# Substitutions in a minibinder against an ArsR-family regulator

The target was an ArsR-family transcriptional regulator from Actinomycetota.

Target sequence: MSKEGFKALADPTRRRMLELLRDGSMTAGEIAAHFDMTKPSISHHLGKLKAAGLIEDERRGQQIIYTLNMTVMQSLMRWFYSFSDATDSEGSHDPRS

Starting binder sequence: DNPLAGGTDEQQPLLWLFMEFARHRKLKTGKNVEVVVKVEGELLIITVRVNGRVKTFTFPKEEFDREKMEKVAIWFNRAIAQ

This is the structural model for those sequences.
Amino acid sequence: MSKEGFKALADPTRRRMLELLRDGSMTAGEIAAHFDMTKPSISHHLGKLKAAGLIEDERRGQQIIYTLNMTVMQSLMRWFYSFSDATDSEGSHDPRS
Amino acid sequence: DNPLAGGTDEQQPLLWLFMEFARHRKLKTGKNVEVVVKVEGELLIITVRVNGRVKTFTFPKEEFDREKMEKVAIWFNRAIAQ
């Protein structure tokens, strides 16, 4: 489980940006339209998400297109799949509580 | 401080990731999945529904961590598999 990914997710604005990107790529301007903050603030948050590997960017002309990194997102969610009863490490110490 | 956000930088991402995971499972299985998180005083209360199966988990807010989230996920995974 990525510590950098967890730290990036600590901010609710960044979590909201990821939610917007679920359905496809967006320009910085398209993302910014959902927030009441300056473009430098938007760029700061996107930079932190990119540094954590949660989003990728691609320059297209004078615009930057952001896309959710589904490999990283699936890796984080795969961690929850590992808590199945089917794993062999299921509480050999499954005591009272 | 002390709302859910005041707990730690780890508690908020854990809950958000579980809710995203539950959402993904709802979409993949078509089951009625609902997750409700409440903070009442010093208690964190997580209620999870999968169709007709419901469980409420209550933890001291200051003690909520990865291990507690794992307990919720174990129950959820079992419920979603049925």

All structures and binding effects described here were predicted by computation, and none was measured.

## His24Arg and Ala81Arg

His24Arg with Ala81Arg increased predicted affinity over the starting design, and this candidate became the parent for further substitutions. In the binder's first helix, residue 24 exchanged a hydrogen bond to target Tyr81 for packing against target Met77. Binder Glu20 also reached Met77 and escaped the nearby like charge of target Glu19, which may have helped. Arg81, in the second helix, only grazed target Asp85.

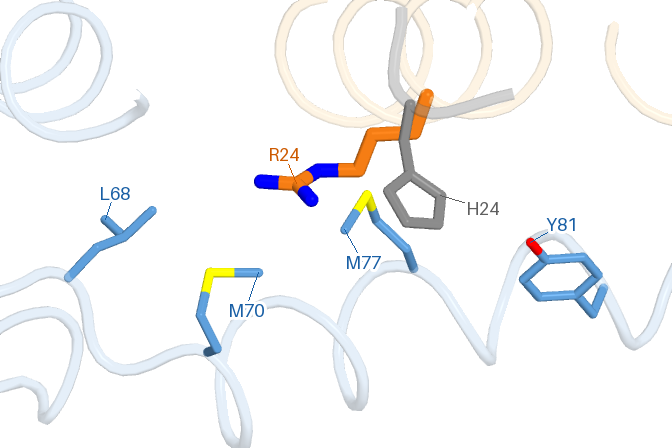
His24Arg, with the old side chain gray, the new one orange, and target Leu68, Met70, Met77 and Tyr81 blue. Here and below, any dashes link polar atoms that lie close in one sampled model; the text counts only contacts that most of the models share.

## Pro13Ile and Leu17Phe

The candidate carrying Pro13Ile and Leu17Phe ranked far worse and was discarded. In the first helix, Ile13 kept proline's contacts with target Phe6, Leu9 and Ala10, while Phe17 lost target Phe6 and reached Met1. Binder Glu20 again approached target Glu19. This hydrophobic patch may accommodate larger side chains poorly, although neither substitution was tested alone.

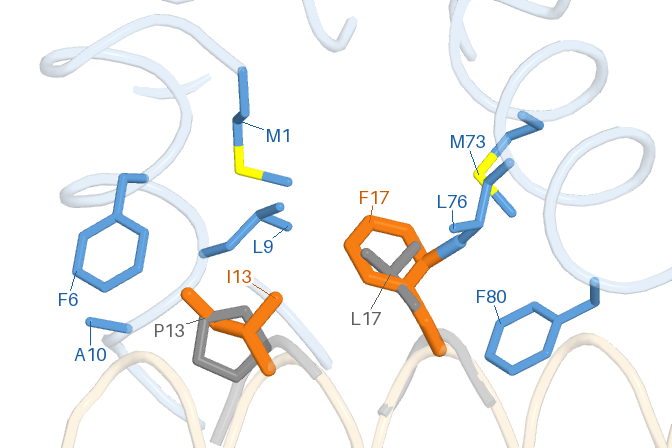
Pro13Ile and Leu17Phe with target residues including Met1, Phe6, Leu9, Ala10, Leu76 and Phe80.

## Arg25Gln and Val37Ile

Arg25Gln and Val37Ile together were predicted to be advantageous, and both were kept. Binder Arg25 had rested against target Tyr81, whereas the neutral glutamine formed a hydrogen bond with it. Residue 37, in a binder strand, had no lasting target contact in either form. The new bond was a plausible cause, but an effect of Ile37 on the fold remained possible.

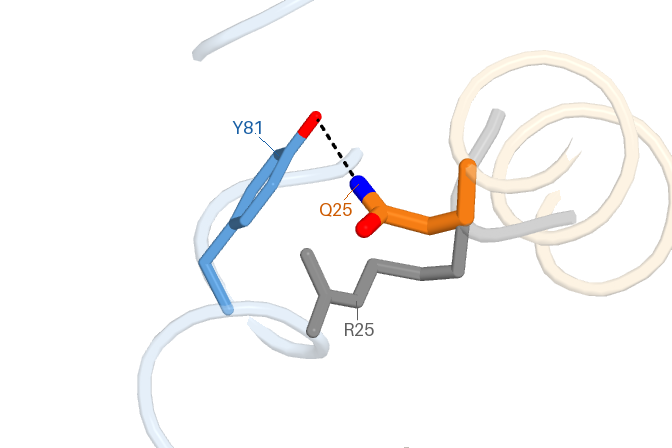
Arg25Gln beside target Tyr81.

## Phe21Tyr and Ile74Arg

Combining Phe21Tyr with Ile74Arg left predicted affinity essentially unchanged, so the parent stayed. Tyr21, in the first helix, retained the aromatic contacts with target Phe80 and Tyr81 but lost Met77. Binder Arg74 lay against target Phe83 as isoleucine had, perhaps using the hydrocarbon part of its side chain.

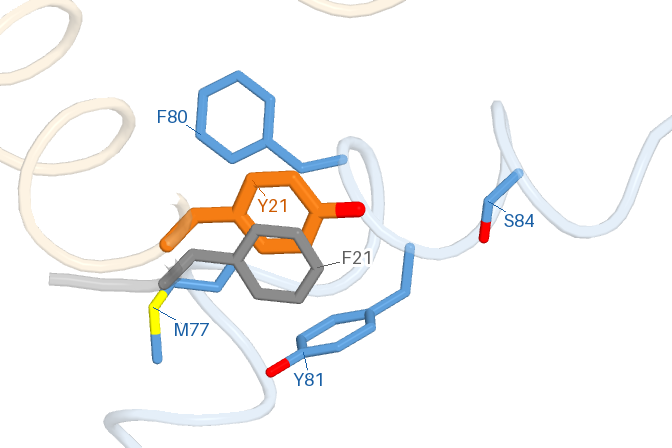
Phe21Tyr with target Met77, Phe80, Tyr81 and Ser84.

## Ala73Val

Ala73Val was predicted to be tolerated, but brought no gain and was not kept. In the second helix, valine met target Phe80 and Phe83 just as alanine had, so its extra bulk found no new partner. Elsewhere, binder Leu14 lost contact with target Phe6.

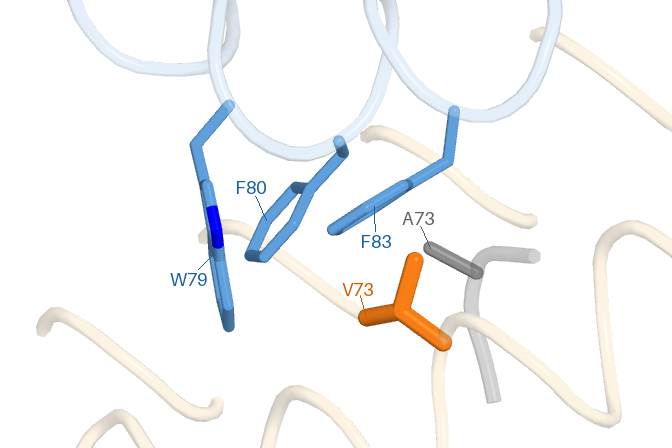
Ala73Val with target Trp79, Phe80 and Phe83.

## Glu70Ala

Glu70Ala ranked about level with the parent, which was retained. Alanine preserved the packing of this second-helix position against target Trp79 and Phe83 but gave up glutamate's hydrogen bond to Trp79. That bond therefore appeared to contribute little overall.

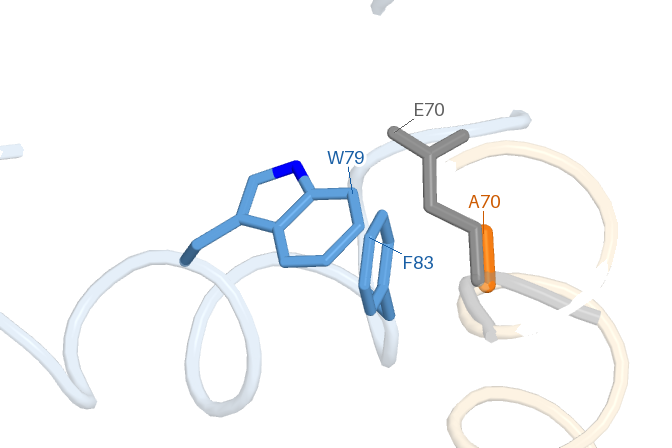
Glu70Ala beside target Trp79 and Phe83.

## Met19Lys, Phe21Tyr and Ile74Arg

Predicted affinity decreased with Met19Lys, Phe21Tyr and Ile74Arg, and the set was dropped. Binder residues 21 and 74 kept their partners, while Glu70 lost its packing against target Trp79. Because the other two substitutions had been neutral together, Met19Lys was the likely liability. Residue 19 made no persistent target contact before or after, suggesting an indirect effect.

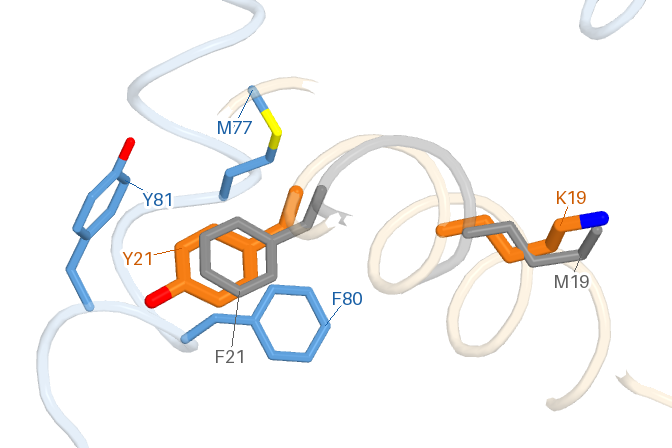
Met19Lys and Phe21Tyr with target Met77, Phe80 and Tyr81.

## Gln12Ile and Asn77His

The pairing of Gln12Ile and Asn77His was predicted to be damaging and went no further. Binder Gln12 had hydrogen-bonded to target Arg15, which the nonpolar isoleucine merely brushed. His77 lay against target Phe83 and Ser84 without asparagine's bond to the Phe80 backbone, and binder Leu17 also lost Phe80. Losing either amide's hydrogen bond could have contributed.

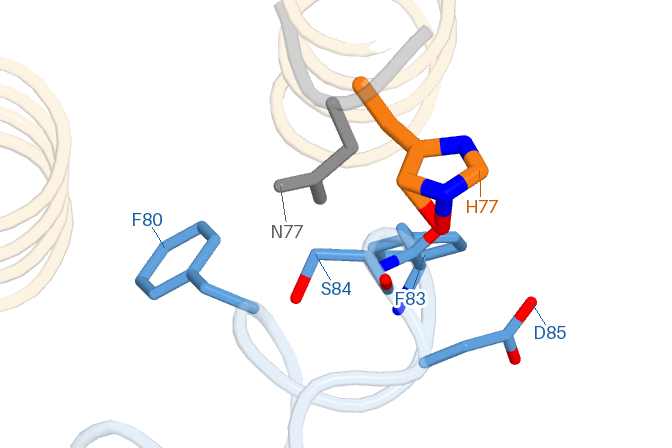
Asn77His with target Phe80, Phe83, Ser84 and Asp85.

## Phe21Tyr and Ala73Val

Phe21Tyr with Ala73Val ranked worse, leaving the parent in place. Binder Tyr21 lost target Met77, and although Val73 kept alanine's partners, binder Met69 and Glu70 no longer packed against target Trp79. Valine alone had been neutral, which pointed to tyrosine or to the combination.

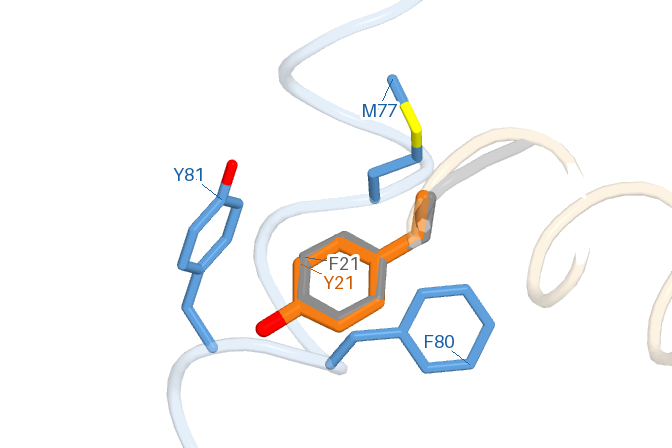
Phe21Tyr beside target Met77, Phe80 and Tyr81.

## Leu4Met, Pro13Thr and Ala73Met

Leu4Met, Pro13Thr and Ala73Met together decreased predicted affinity and were not retained. Binder loop residue 4 lost its glancing contact with target Arg15. Thr13 gained a hydrogen bond to the target Phe6 backbone but lost Ala10, while Met73 still met target Phe80 and Phe83. The hydrogen bonds of binder Gln12 and Asn77 disappeared, as did Leu14's contact with target Trp79, and these losses may have outweighed the new bond.

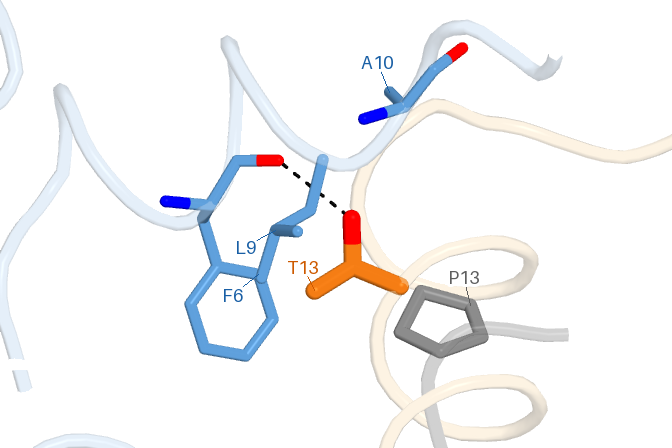
Pro13Thr with target Phe6, Leu9 and Ala10.

## Glu67Lys

Glu67Lys increased predicted affinity and entered the parent. Neither side chain at this second-helix position made a stable contact with the target, so contacts did not explain the gain. The charge reversal might have acted through longer-range electrostatics or within the binder.

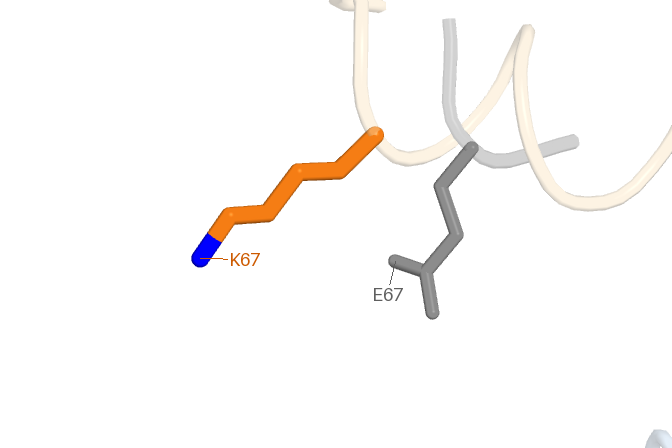
Glu67Lys, with no target residue near enough to be drawn.

## Phe21Tyr

On its own, Phe21Tyr was predicted to be strongly damaging, and phenylalanine stayed. In this parent, both rings contacted target Phe80 and Tyr81, leaving the large loss unexplained. Burying a hydroxyl group can be costly, but the earlier neutral result with Ile74Arg suggested that any such cost depended on context.

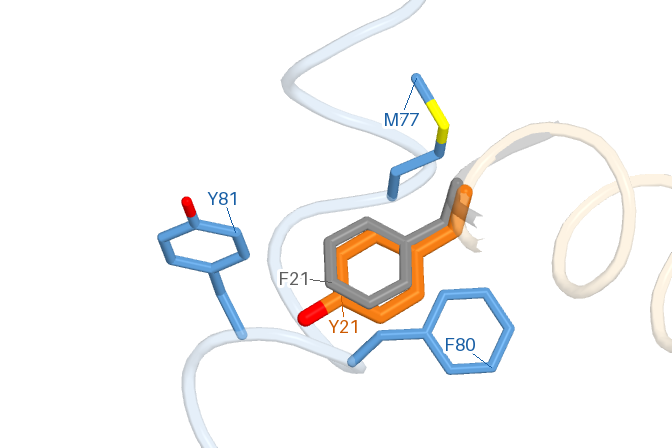
Phe21Tyr near target Met77, Phe80 and Tyr81.

## Phe21His, Arg66Lys and Glu70Met

The candidate with Phe21His, Arg66Lys and Glu70Met ranked far worse and was set aside. Binder His21 still met target Phe80 and Tyr81, though with a smaller, more polar ring that may have suited them less. Lys66 kept target Trp79 but lost Met1, Met70 added Trp79, and binder Ala73 lost target Phe83. No single substitution could be blamed.

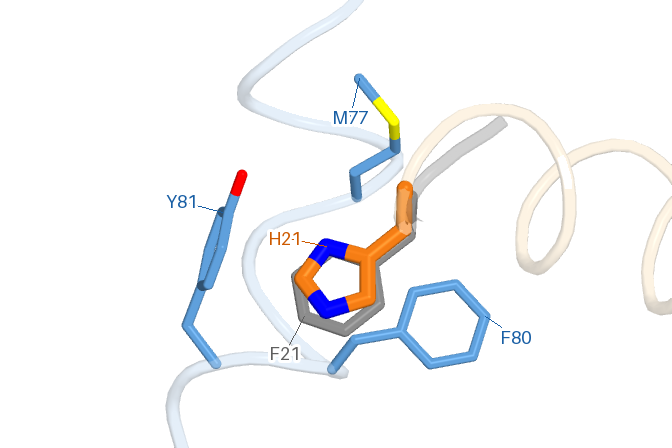
Phe21His with target Met77, Phe80 and Tyr81.

## Gly7Leu, Phe21Tyr and Ala73Val

Gly7Leu, Phe21Tyr and Ala73Val together ranked better and formed the new parent. Binder Tyr21 added target Met77 to its aromatic contacts, and Val73 kept target Phe80 and Phe83. Binder Asn77 traded packing against target Ser84 for a hydrogen bond to the Phe83 backbone, and binder Arg78 gained a salt bridge with target Asp85.

Loop residue 7 had no regular target contact in either form, though replacing glycine can stiffen a loop. The other two substitutions had ranked worse before Glu67Lys was present, so the reversal could not be credited to Leu7 alone.

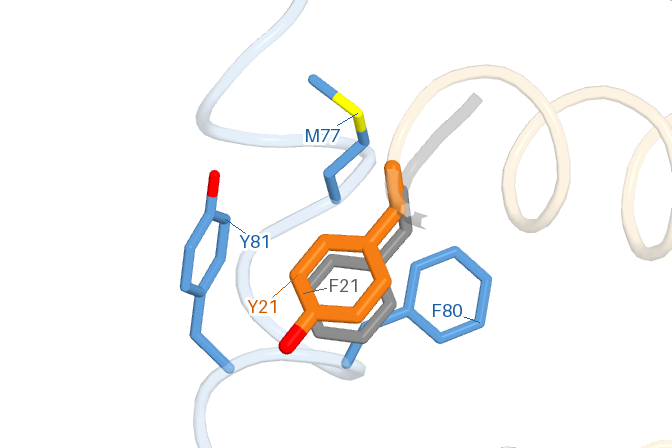
Phe21Tyr alongside target Met77, Phe80 and Tyr81.

## Glu10Asp and Glu70Leu

Glu10Asp with Glu70Leu was predicted to be tolerated without improvement, so the parent remained. Either acid at binder position 10 only skimmed target Phe6. Leu70 added target Trp79 and binder Asn77 regained target Ser84. Possibly offsetting this, binder Tyr21 lost target Met77, Val73 lost target Phe83, and the Arg78 salt bridge opened.

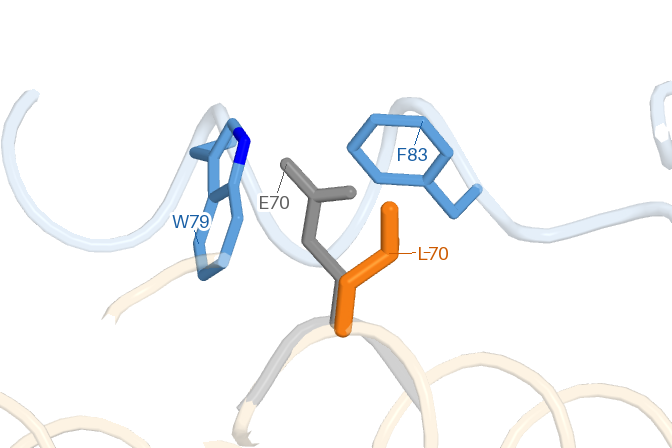
Glu70Leu with target Trp79 and Phe83.

## Arg24His and Arg81Ala

The reversions Arg24His and Arg81Ala made little difference to predicted affinity and were not adopted. They removed contacts with target Met77 and Ser84, respectively. Binder Asn77 exchanged its bond to target Phe83 for packing against Ser84, and the Arg78 salt bridge was lost. The initially helpful arginine pair thus seemed dispensable in this background.

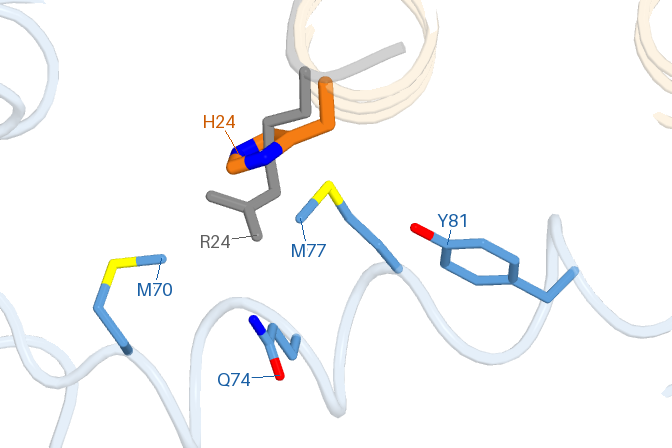
Arg24His with target Met70, Gln74, Met77 and Tyr81.

## Arg24Glu

Arg24Glu ranked about the same as the parent and did not replace it. Where arginine had leaned on target Met77, glutamate hydrogen-bonded to target Gln74 and Tyr81. The position apparently accepted either charge, each finding different partners.

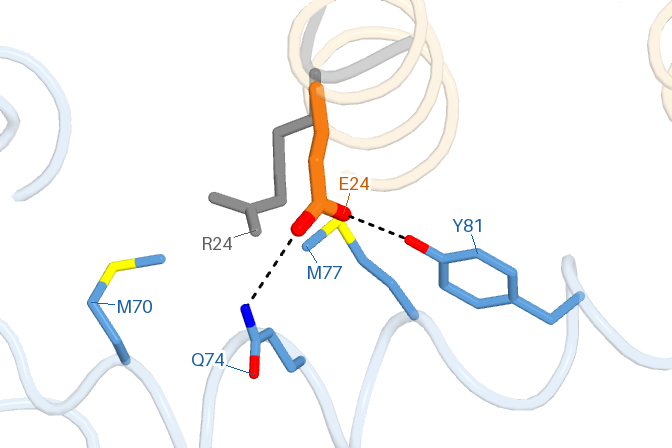
Arg24Glu beside target Met70, Gln74, Met77 and Tyr81.

## The accumulated substitutions

The best design carried Gly7Leu, Phe21Tyr, His24Arg, Arg25Gln, Val37Ile, Glu67Lys, Ala73Val and Ala81Arg. It ranked far better than the start, and its interface was predicted with confidence.

Final binder sequence: DNPLAGLTDEQQPLLWLFMEYARRQKLKTGKNVEVVIKVEGELLIITVRVNGRVKTFTFPKEEFDRKKMEKVVIWFNRAIRQ

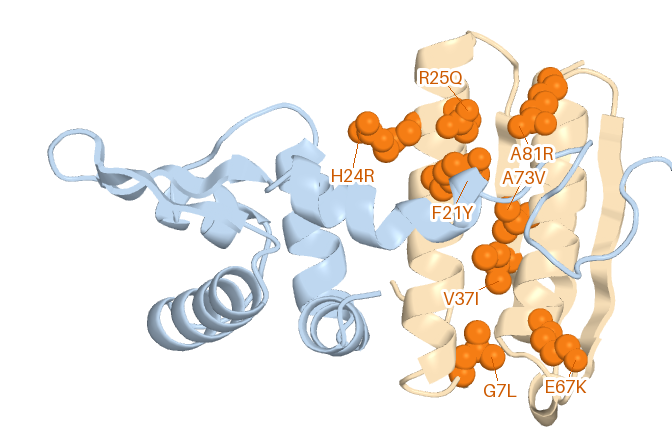
The final complex, with the target pale blue, the binder pale orange and side chains differing from the start as orange spheres.

The predictions favored a hydrophobic core on the binder's first helix. Pro13 and Leu17 covered target Phe6 and Leu9, the unvaried Trp16 reached target Leu18 and Met73, and an aromatic residue at 21 faced target Phe80 and Tyr81. Phenylalanine was the safer choice there, since tyrosine accompanied a gain in only one combination. On the second helix, alanine or valine at 73 suited target Phe80 and Phe83.

Around this core, the favored designs had hydrogen-bonding amides at binder positions 12, 25 and 77, directed at target Arg15, Tyr81 and the Phe80 backbone, respectively. Lysine was preferred to glutamate at 67, while positions 24 and 70 were permissive. The changes to avoid, although judged only in combinations, were larger side chains at 13 and 17, lysine at 19, histidine at 21, and removal of the amides at 12 and 77.